Side-chain edits in a nanobody against a bacterial PqqD family protein

The target is a bacterial PqqD family protein: METIDTILDFLRREGRLTELAVSPSGFVFDPRSGQSYTLNPTGVFFLTQLRDGGDAATAASAAAEQFGVSCALTRGAVEGFVRQLKRVLA

The starting binder is a nanobody, numbered sequentially along its chain: QVQLQESGGGLVQAGGSLRLSCAASGGVSSTDVLGWFRQAPGKEREFVAASSGGGFIMYYADSVRGRFTISRDNAKNTVYLEMNSLKPEDTAVYYCAADRRANLRRLVPESFDFWGQGTQVTVSS

In silico complex, binder last:
């Protein structure tokens, strides 16, 4: 089973996170695939944290503070988000 | 066995709104892609909207962007399509679809493994 850190290392090595065009409203354009999609506010926050080089634990802690929810919830959420990013970007 | 059941279709005036629901059962996972397609008489089935597993990522056909909103309730295994500012050209049978591979690179009917029976939406001018 691939760890979240392994997935993030792959996406970063491939330049996949930084090449996305992301608006504050959550609209995303991926120039490599030519696809567009929309992130919900939690997804925008996670992508921003991860593009800035944060690991999953840091992104989860930041989200817990930002959205006023438990860190246990945000750890599961960021893991789900990263796995979905891999499916979309890889 | 995955089963998808649409509801919420009907007749509505142009400019009006409808909300479609699709209840998924039979082993739909929170990681599966759920989406909506539609087919007008004499036309090919076309993509409308899709939600990734977890609900973080949503896709829309250009013709509906800004007017339709897809959302997902994983606790109920249900996906919704809120349709606003409806136009006569939105008249179609709307189908719920699921894809277990969660591959969102090709949002075409051939990429989806499971389909509902469809619900008719009719928009009168």
């Amino acid at each position: 089973m691939e760890t979240i850190d392994t997935i993030l290392d792959f996406l970063r090595r491939e330049g996949r996170l930084t090449e996305l065009a992301v608006s504050p409203s959550g609209f995303v354009f991926d120039p490599r695939s030519g696809q567009s999609y929309t992130l919900n506010p939690t997804g925008v926050f996670f992508l921003t944290q991860l593009r800035d080089g944060g690991d999953a634990a840091t992104a989860a802690s930041a989200a817990a503070e930002q959205f006023g929810v438990s860190c246990a919830l945000t750890r599961g959420a960021v893991e789900g988000f990263v796995r979905q990013l891999k499916r979309v970007l890889a | 066995q995955v089963q998808l059941q649409e509801s919420g279709g009907g007749l509505v005036q142009a400019g009006g709104s409808l909300r479609l629901s699709c209840a998924a059962s039979g082993g739909v996972s929170s990681t599966d892609v759920l989406g909506w397609f539609r087919q007008a008489p004499g036309k090919e089935r076309e993509f409308v909207a899709a939600s990734s597993g977890g609900g973080f990522i949503m896709y829309y056909a250009d013709s509906v962007r800004g007017r339709f909103t897809i959302s997902r309730d994983n606790a109920k295994n249900t996906v919704y399509l809120e349709m606003n500012s409806l136009k006569p050209e939105d008249t179609a049978v709307y189908y719920c679809a699921a894809d277990r591979r969660a591959n969102l690179r090709r949002l075409v009917p051939e990429s989806f493994d499971f389909w509902g029976q469809g619900t008719q939406v009719t928009v009168s001018s």

Nothing here rests on measurement; all structures and binding effects are predicted.

Engineered together into the starting design, which is the first reference, G55A and A102L are predicted to loosen binding. In the reference, G55 in CDR2 grazes target N40, and A102 in CDR3 rests against target R87. The variant cannot be placed reliably on the target. Added bulk may be responsible, but neither edit can be singled out, and both are dropped.

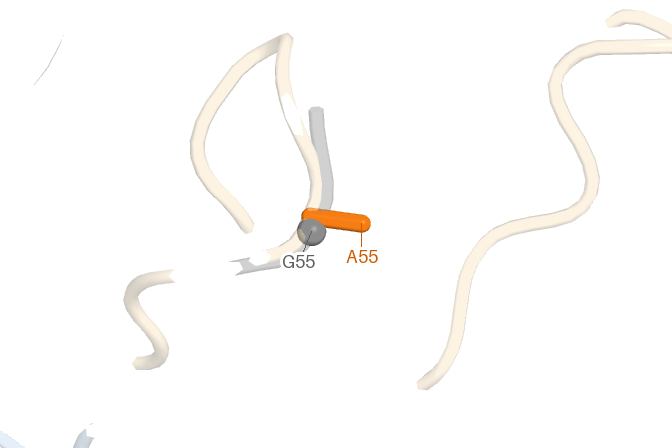
G55A, with no target residue near enough to draw; close-ups show old side chains in gray, new ones in orange and target residues in blue. Dashes in these pictures mark polar contacts in a single prediction; the description keeps to bonds found in a majority of the models.

The R105V edit seems to do little to predicted binding. R105 in CDR3 hydrogen-bonds through its backbone to target Q35 and also bonds to the backbone of target L89 and A90, whereas valine only brushes Q35. Removing a positive charge near target R16 may offset these losses, as may a new contact between binder M58 and target L39. The reference stays.

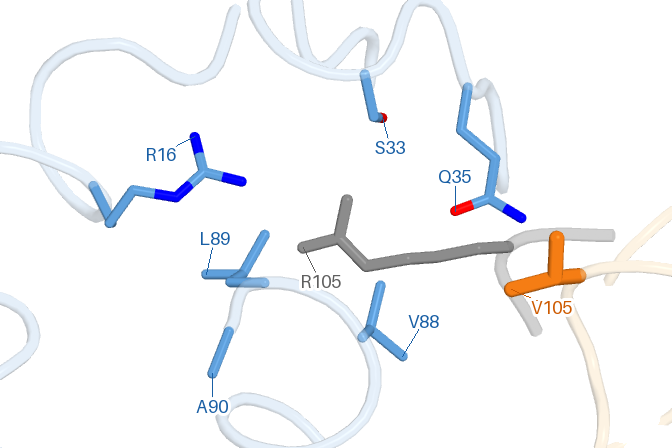
R105V with target R16, Q35, V88, L89 and A90.

G53K: a worse binder, by prediction. G53 in CDR2 lightly touches Q84 on a target helix, and the lysine variant has no dependable bound model. A long side chain may not fit comfortably here. Glycine is retained.

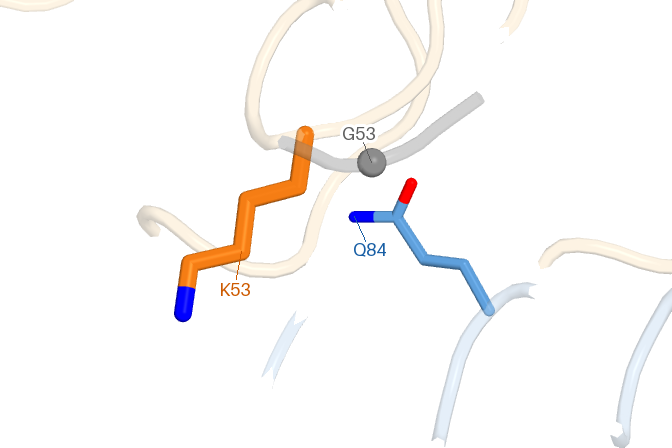
G53K with target Q84.

What is modeled next is V28I with T31S, and the pair appears to enhance binding. Both lie in CDR1. Binder position 28 has no stable target contact before or after, and position 31 keeps its backbone hydrogen bond to target R87. The contacts neither explain the gain nor assign it to one edit. Both enter the reference.

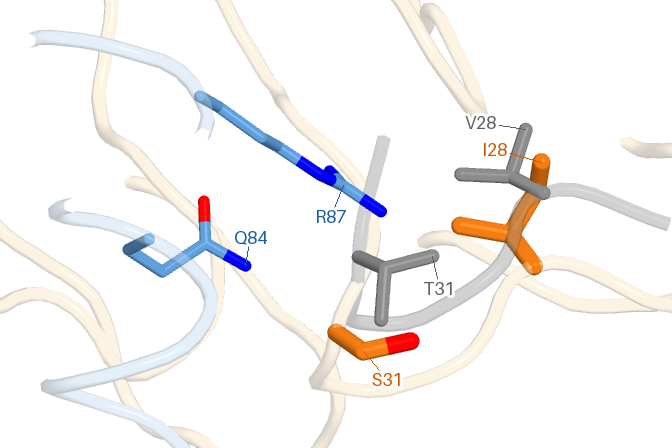
T31S and V28I with target Q84 and R87.

The computed binding outcome for V33A, compared with the reference, is a gain. Neither residue at this CDR1 position steadily contacts the target, and binder S52 loses its packing against target Q84. The contacts offer no explanation, although a smaller side chain might let the loops settle differently. V33A is carried forward.

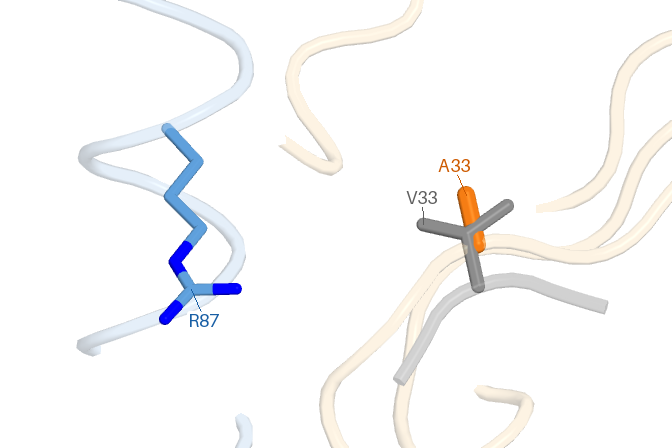
V33A with target R87.

Predicted binding strength for the V108P variant is lower than for the reference. This CDR3 position makes no lasting target contact in either form, but binder L104 loses its backbone hydrogen bond to target Q35. Binder R105 gains packing against target R87 and V88, and binder L107 against target Q35. Proline restricts the backbone and may reshape the loop unfavorably. Valine stays.

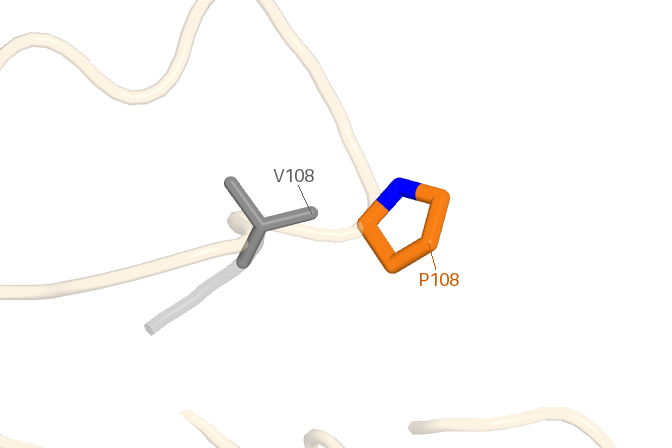
V108P, with the old binder laid onto the new pose and no target residue in range.

Introduced into the reference, R106K is expected to preserve binding. The edit keeps a positive charge at a CDR3 position where neither side chain steadily engages the target, which fits the neutral result. It is not adopted.

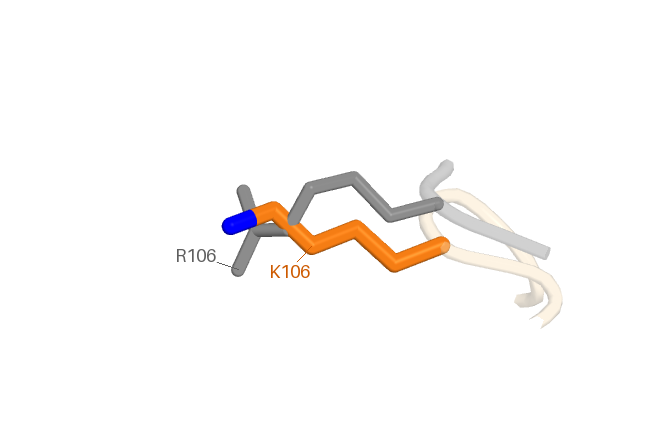
R106K, with no target residue near enough to draw.

The S31Y edit seems to hurt modeled binding. In the reference, the backbone of binder S31 hydrogen-bonds to target Q84 and R87, and tyrosine does the same. The contacts therefore leave the loss unexplained, though an aromatic ring may be awkward beside the target helix. Serine is kept.

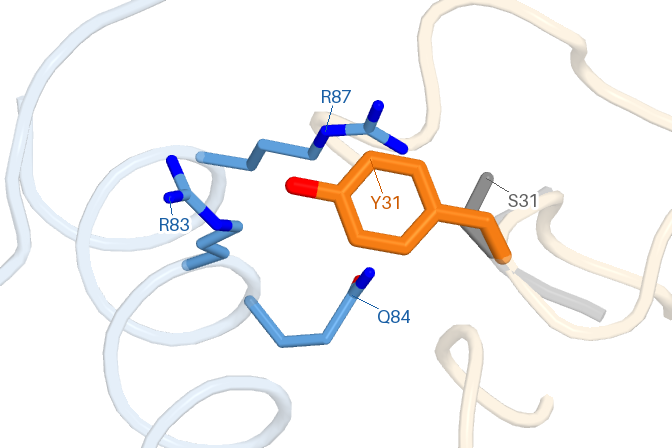
S31Y with target R83, Q84 and R87.

F56L: a far worse binder in the prediction. F56 in CDR2 pairs its backbone with that of target N40 and sets its ring among target F46, A77, G80 and F81, all helical residues. With leucine, no reliable bound arrangement emerges. Hydrophobicity alone seems insufficient, and the site probably needs the broad, flat ring. F56 remains.

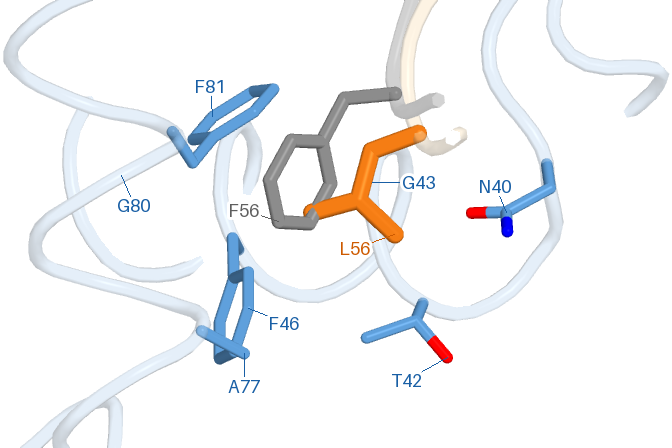
F56L with target N40, F46, A77, G80 and F81.

The edit modeled in this case is A102G, and it appears to enhance binding. Alanine lies against target R87, whereas glycine only skims it. Reduced contact does not itself explain a gain, but removing the methyl group may ease crowding or free the CDR3 backbone. This agrees with the poor result of the pair containing A102L. A102G joins the reference.

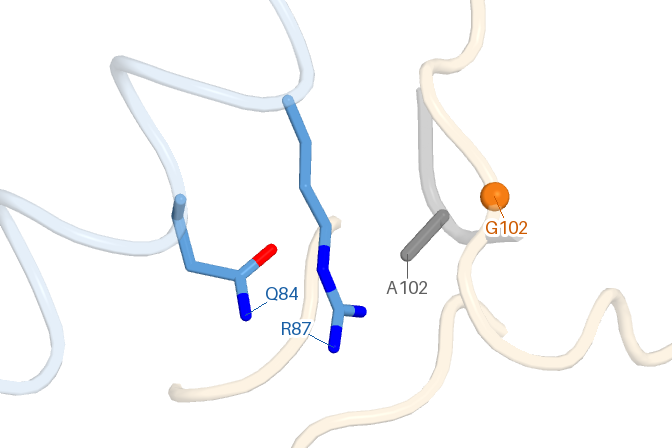
A102G with target Q84 and R87.

The predicted outcome for S52R with R105K, against the reference, is a wash. S52 in CDR2 grazes target Q84, while R52 packs against target V88 but brings like charge near target R87. Binder K105 gives up the arginine's hydrogen bonds to target Q35, V88, L89 and A90. Binder S31 and G53 also lose their backbone bonds to the target, while binder Y60 gains packing with target T38 and binder R101 a backbone bond to target R87. These changes may cancel. Neither edit is kept.

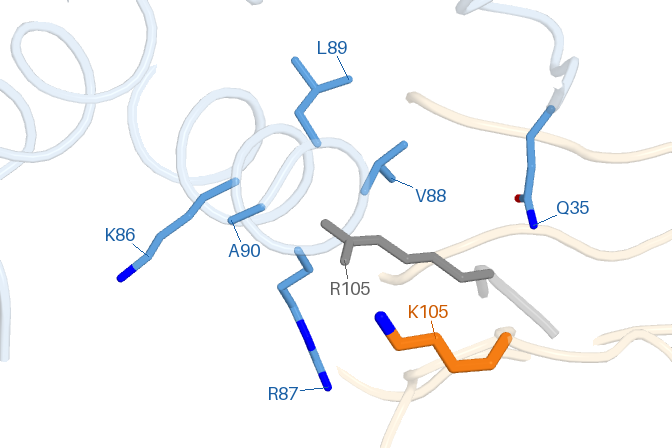
R105K with target Q35, R87, V88, L89 and A90.

Computed binding strength for the variant with S31Y and G53Y is far lower than for the reference. Binder Y53 adds packing against target Q84 and R87 and a hydrogen bond to the Q84 backbone, but binder position 31 loses its backbone bonds to those residues. Binder F56, I57 and N103 lose packing with target G80, V88 and R87, respectively. S31Y alone costs less in an earlier reference, suggesting that bulk at position 53 adds to the harm. Both edits are discarded.

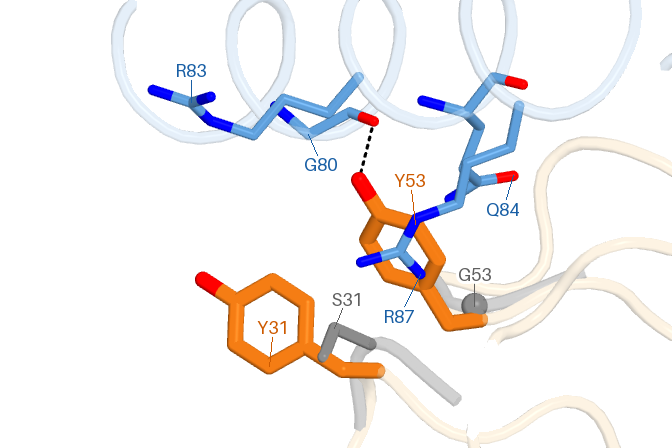
G53Y and S31Y with target G80, R83, Q84 and R87.

Built into the reference, D32S and F56S are predicted to loosen binding greatly. D32 in CDR1 has only a glancing contact with target R87, whereas binder F56 fills a hydrophobic site that small, polar serine could hardly cover. The variant has no trustworthy placement. Given F56L, loss of the ring is the likelier cause, although the edits are not separated. The reference is unchanged.

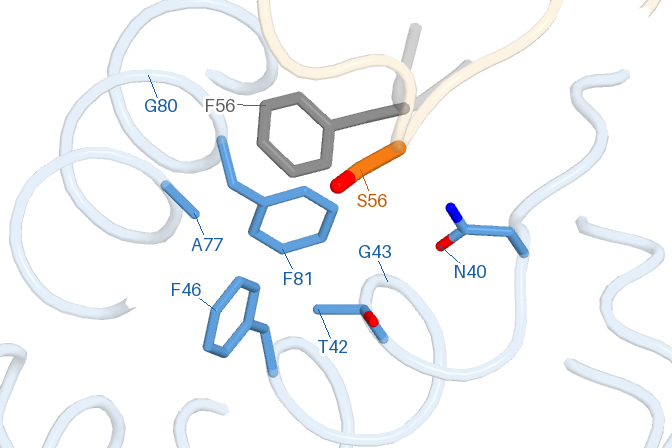
F56S with target N40, F46, A77, G80 and F81.

The I57T edit seems to hurt predicted binding severely. I57 in CDR2 nestles between target strand residues Y37 and L39 and target helix residues Q84 and V88. Threonine is also branched, but shorter and polar, and gives no convincing complex. Its hydroxyl probably suits this largely nonpolar site poorly. Isoleucine is retained.

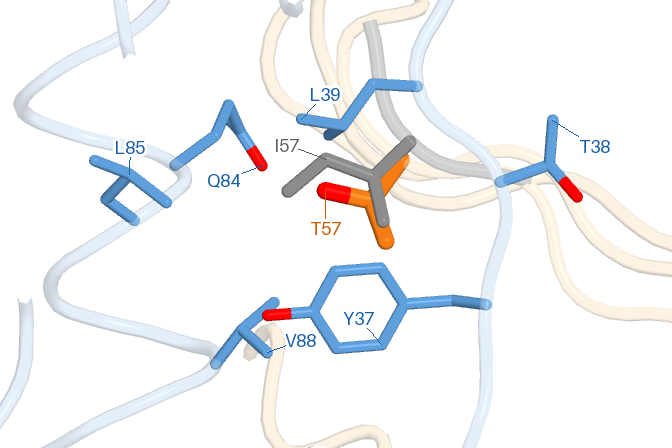
I57T, laid onto the earlier design's pose, with target Y37, L39, Q84 and V88.

D32W: a worse binder, as modeled. Tryptophan gives up the aspartate's light touch on target R87 and finds no steady partner. Binder S31 loses its backbone hydrogen bond to target Q84, though binder R101 gains one to target R87. Disturbance of CDR1, or loss of a negative charge near the arginine, may account for the result. D32 stays.

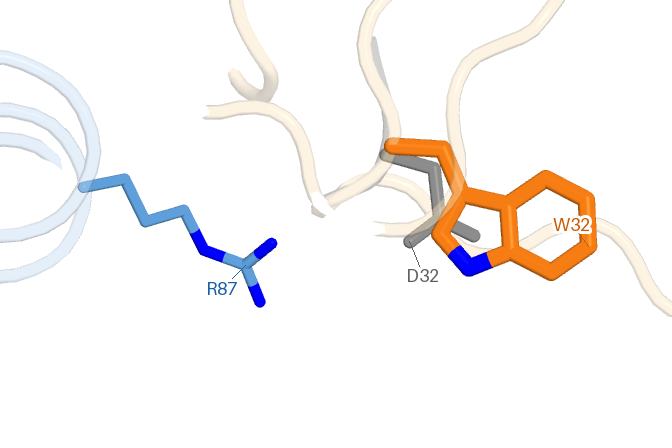
D32W with target R87.

What is modeled here is N103D with L107D, and the pair appears to impair binding sharply. In CDR3, N103 leans on target R87 and L107 brushes target Q35, but neither aspartate holds a contact. Binder S31, G53 and L104 lose backbone hydrogen bonds to target R87, Q84 and Q35, respectively, and extra packing by binder S52, I57 and M58 does not compensate. The new charges may rearrange the loop, but their separate effects are unknown. Neither is adopted.

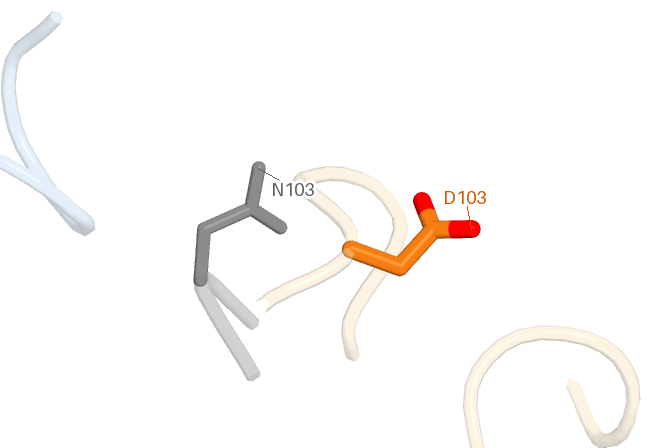
N103D, with the old binder laid onto the new pose and no target residue in range.

The expected binding outcome for F56D, relative to the reference, is a large loss. Aspartate keeps the backbone pairing with target N40, adds a hydrogen bond to it and still touches target F81, but abandons target F46, A77 and G80. Binder S31 and G53 also lose their backbone bonds to the target helix. A polar contact apparently cannot replace the ring's packing, so F56 is kept.

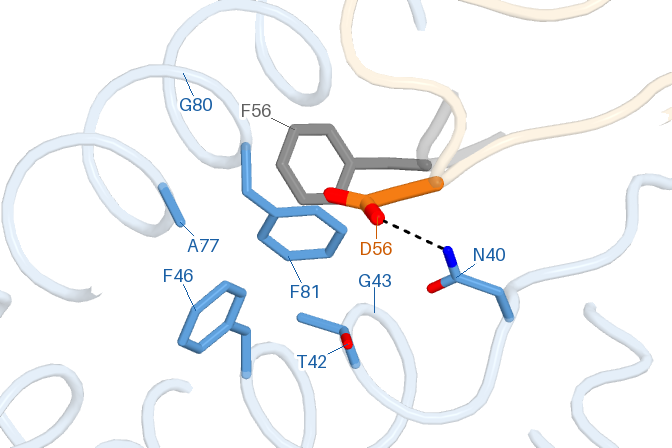
F56D with target N40, F46, A77, G80 and F81.

The best design carries V28I, T31S, V33A and A102G, and is predicted to bind far better than the start: QVQLQESGGGLVQAGGSLRLSCAASGGISSSDALGWFRQAPGKEREFVAASSGGGFIMYYADSVRGRFTISRDNAKNTVYLEMNSLKPEDTAVYYCAADRRGNLRRLVPESFDFWGQGTQVTVSS

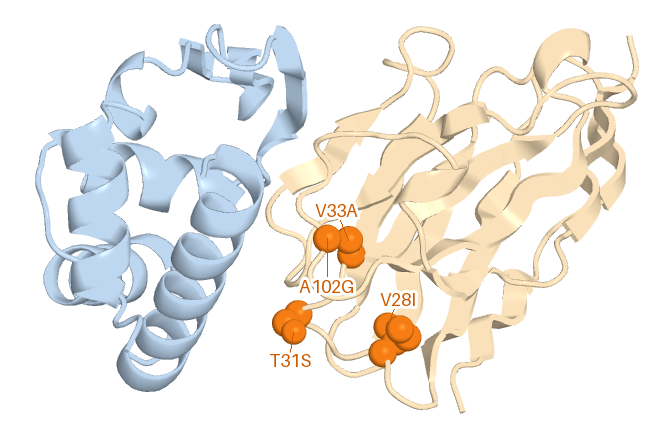
The final complex, with the target pale blue, the binder pale orange and side chains that differ from the start as orange spheres.

For this target, the predictions favor a hydrophobic CDR2 core: phenylalanine at binder position 56 against target F46, A77, G80 and F81, and isoleucine at 57 against target Y37, L39, Q84 and V88. Binder F56 and M58 pair their backbones with target N40 and T38, and binder Y59 rests on target Y37. Around this core, binder S31, G53 and N103 hold the target helix at Q84 and R87, while binder L104 and R105 bond to target Q35, although position 105 tolerates valine.

Small side chains are favored at binder positions 31, 33, 53 and 102, and none of the adopted edits adds a side-chain contact of its own. The predictions argue against smaller or polar replacements at 56 and 57, bulky residues at 31, 32 and 53, proline at 108, and paired aspartates at 103 and 107.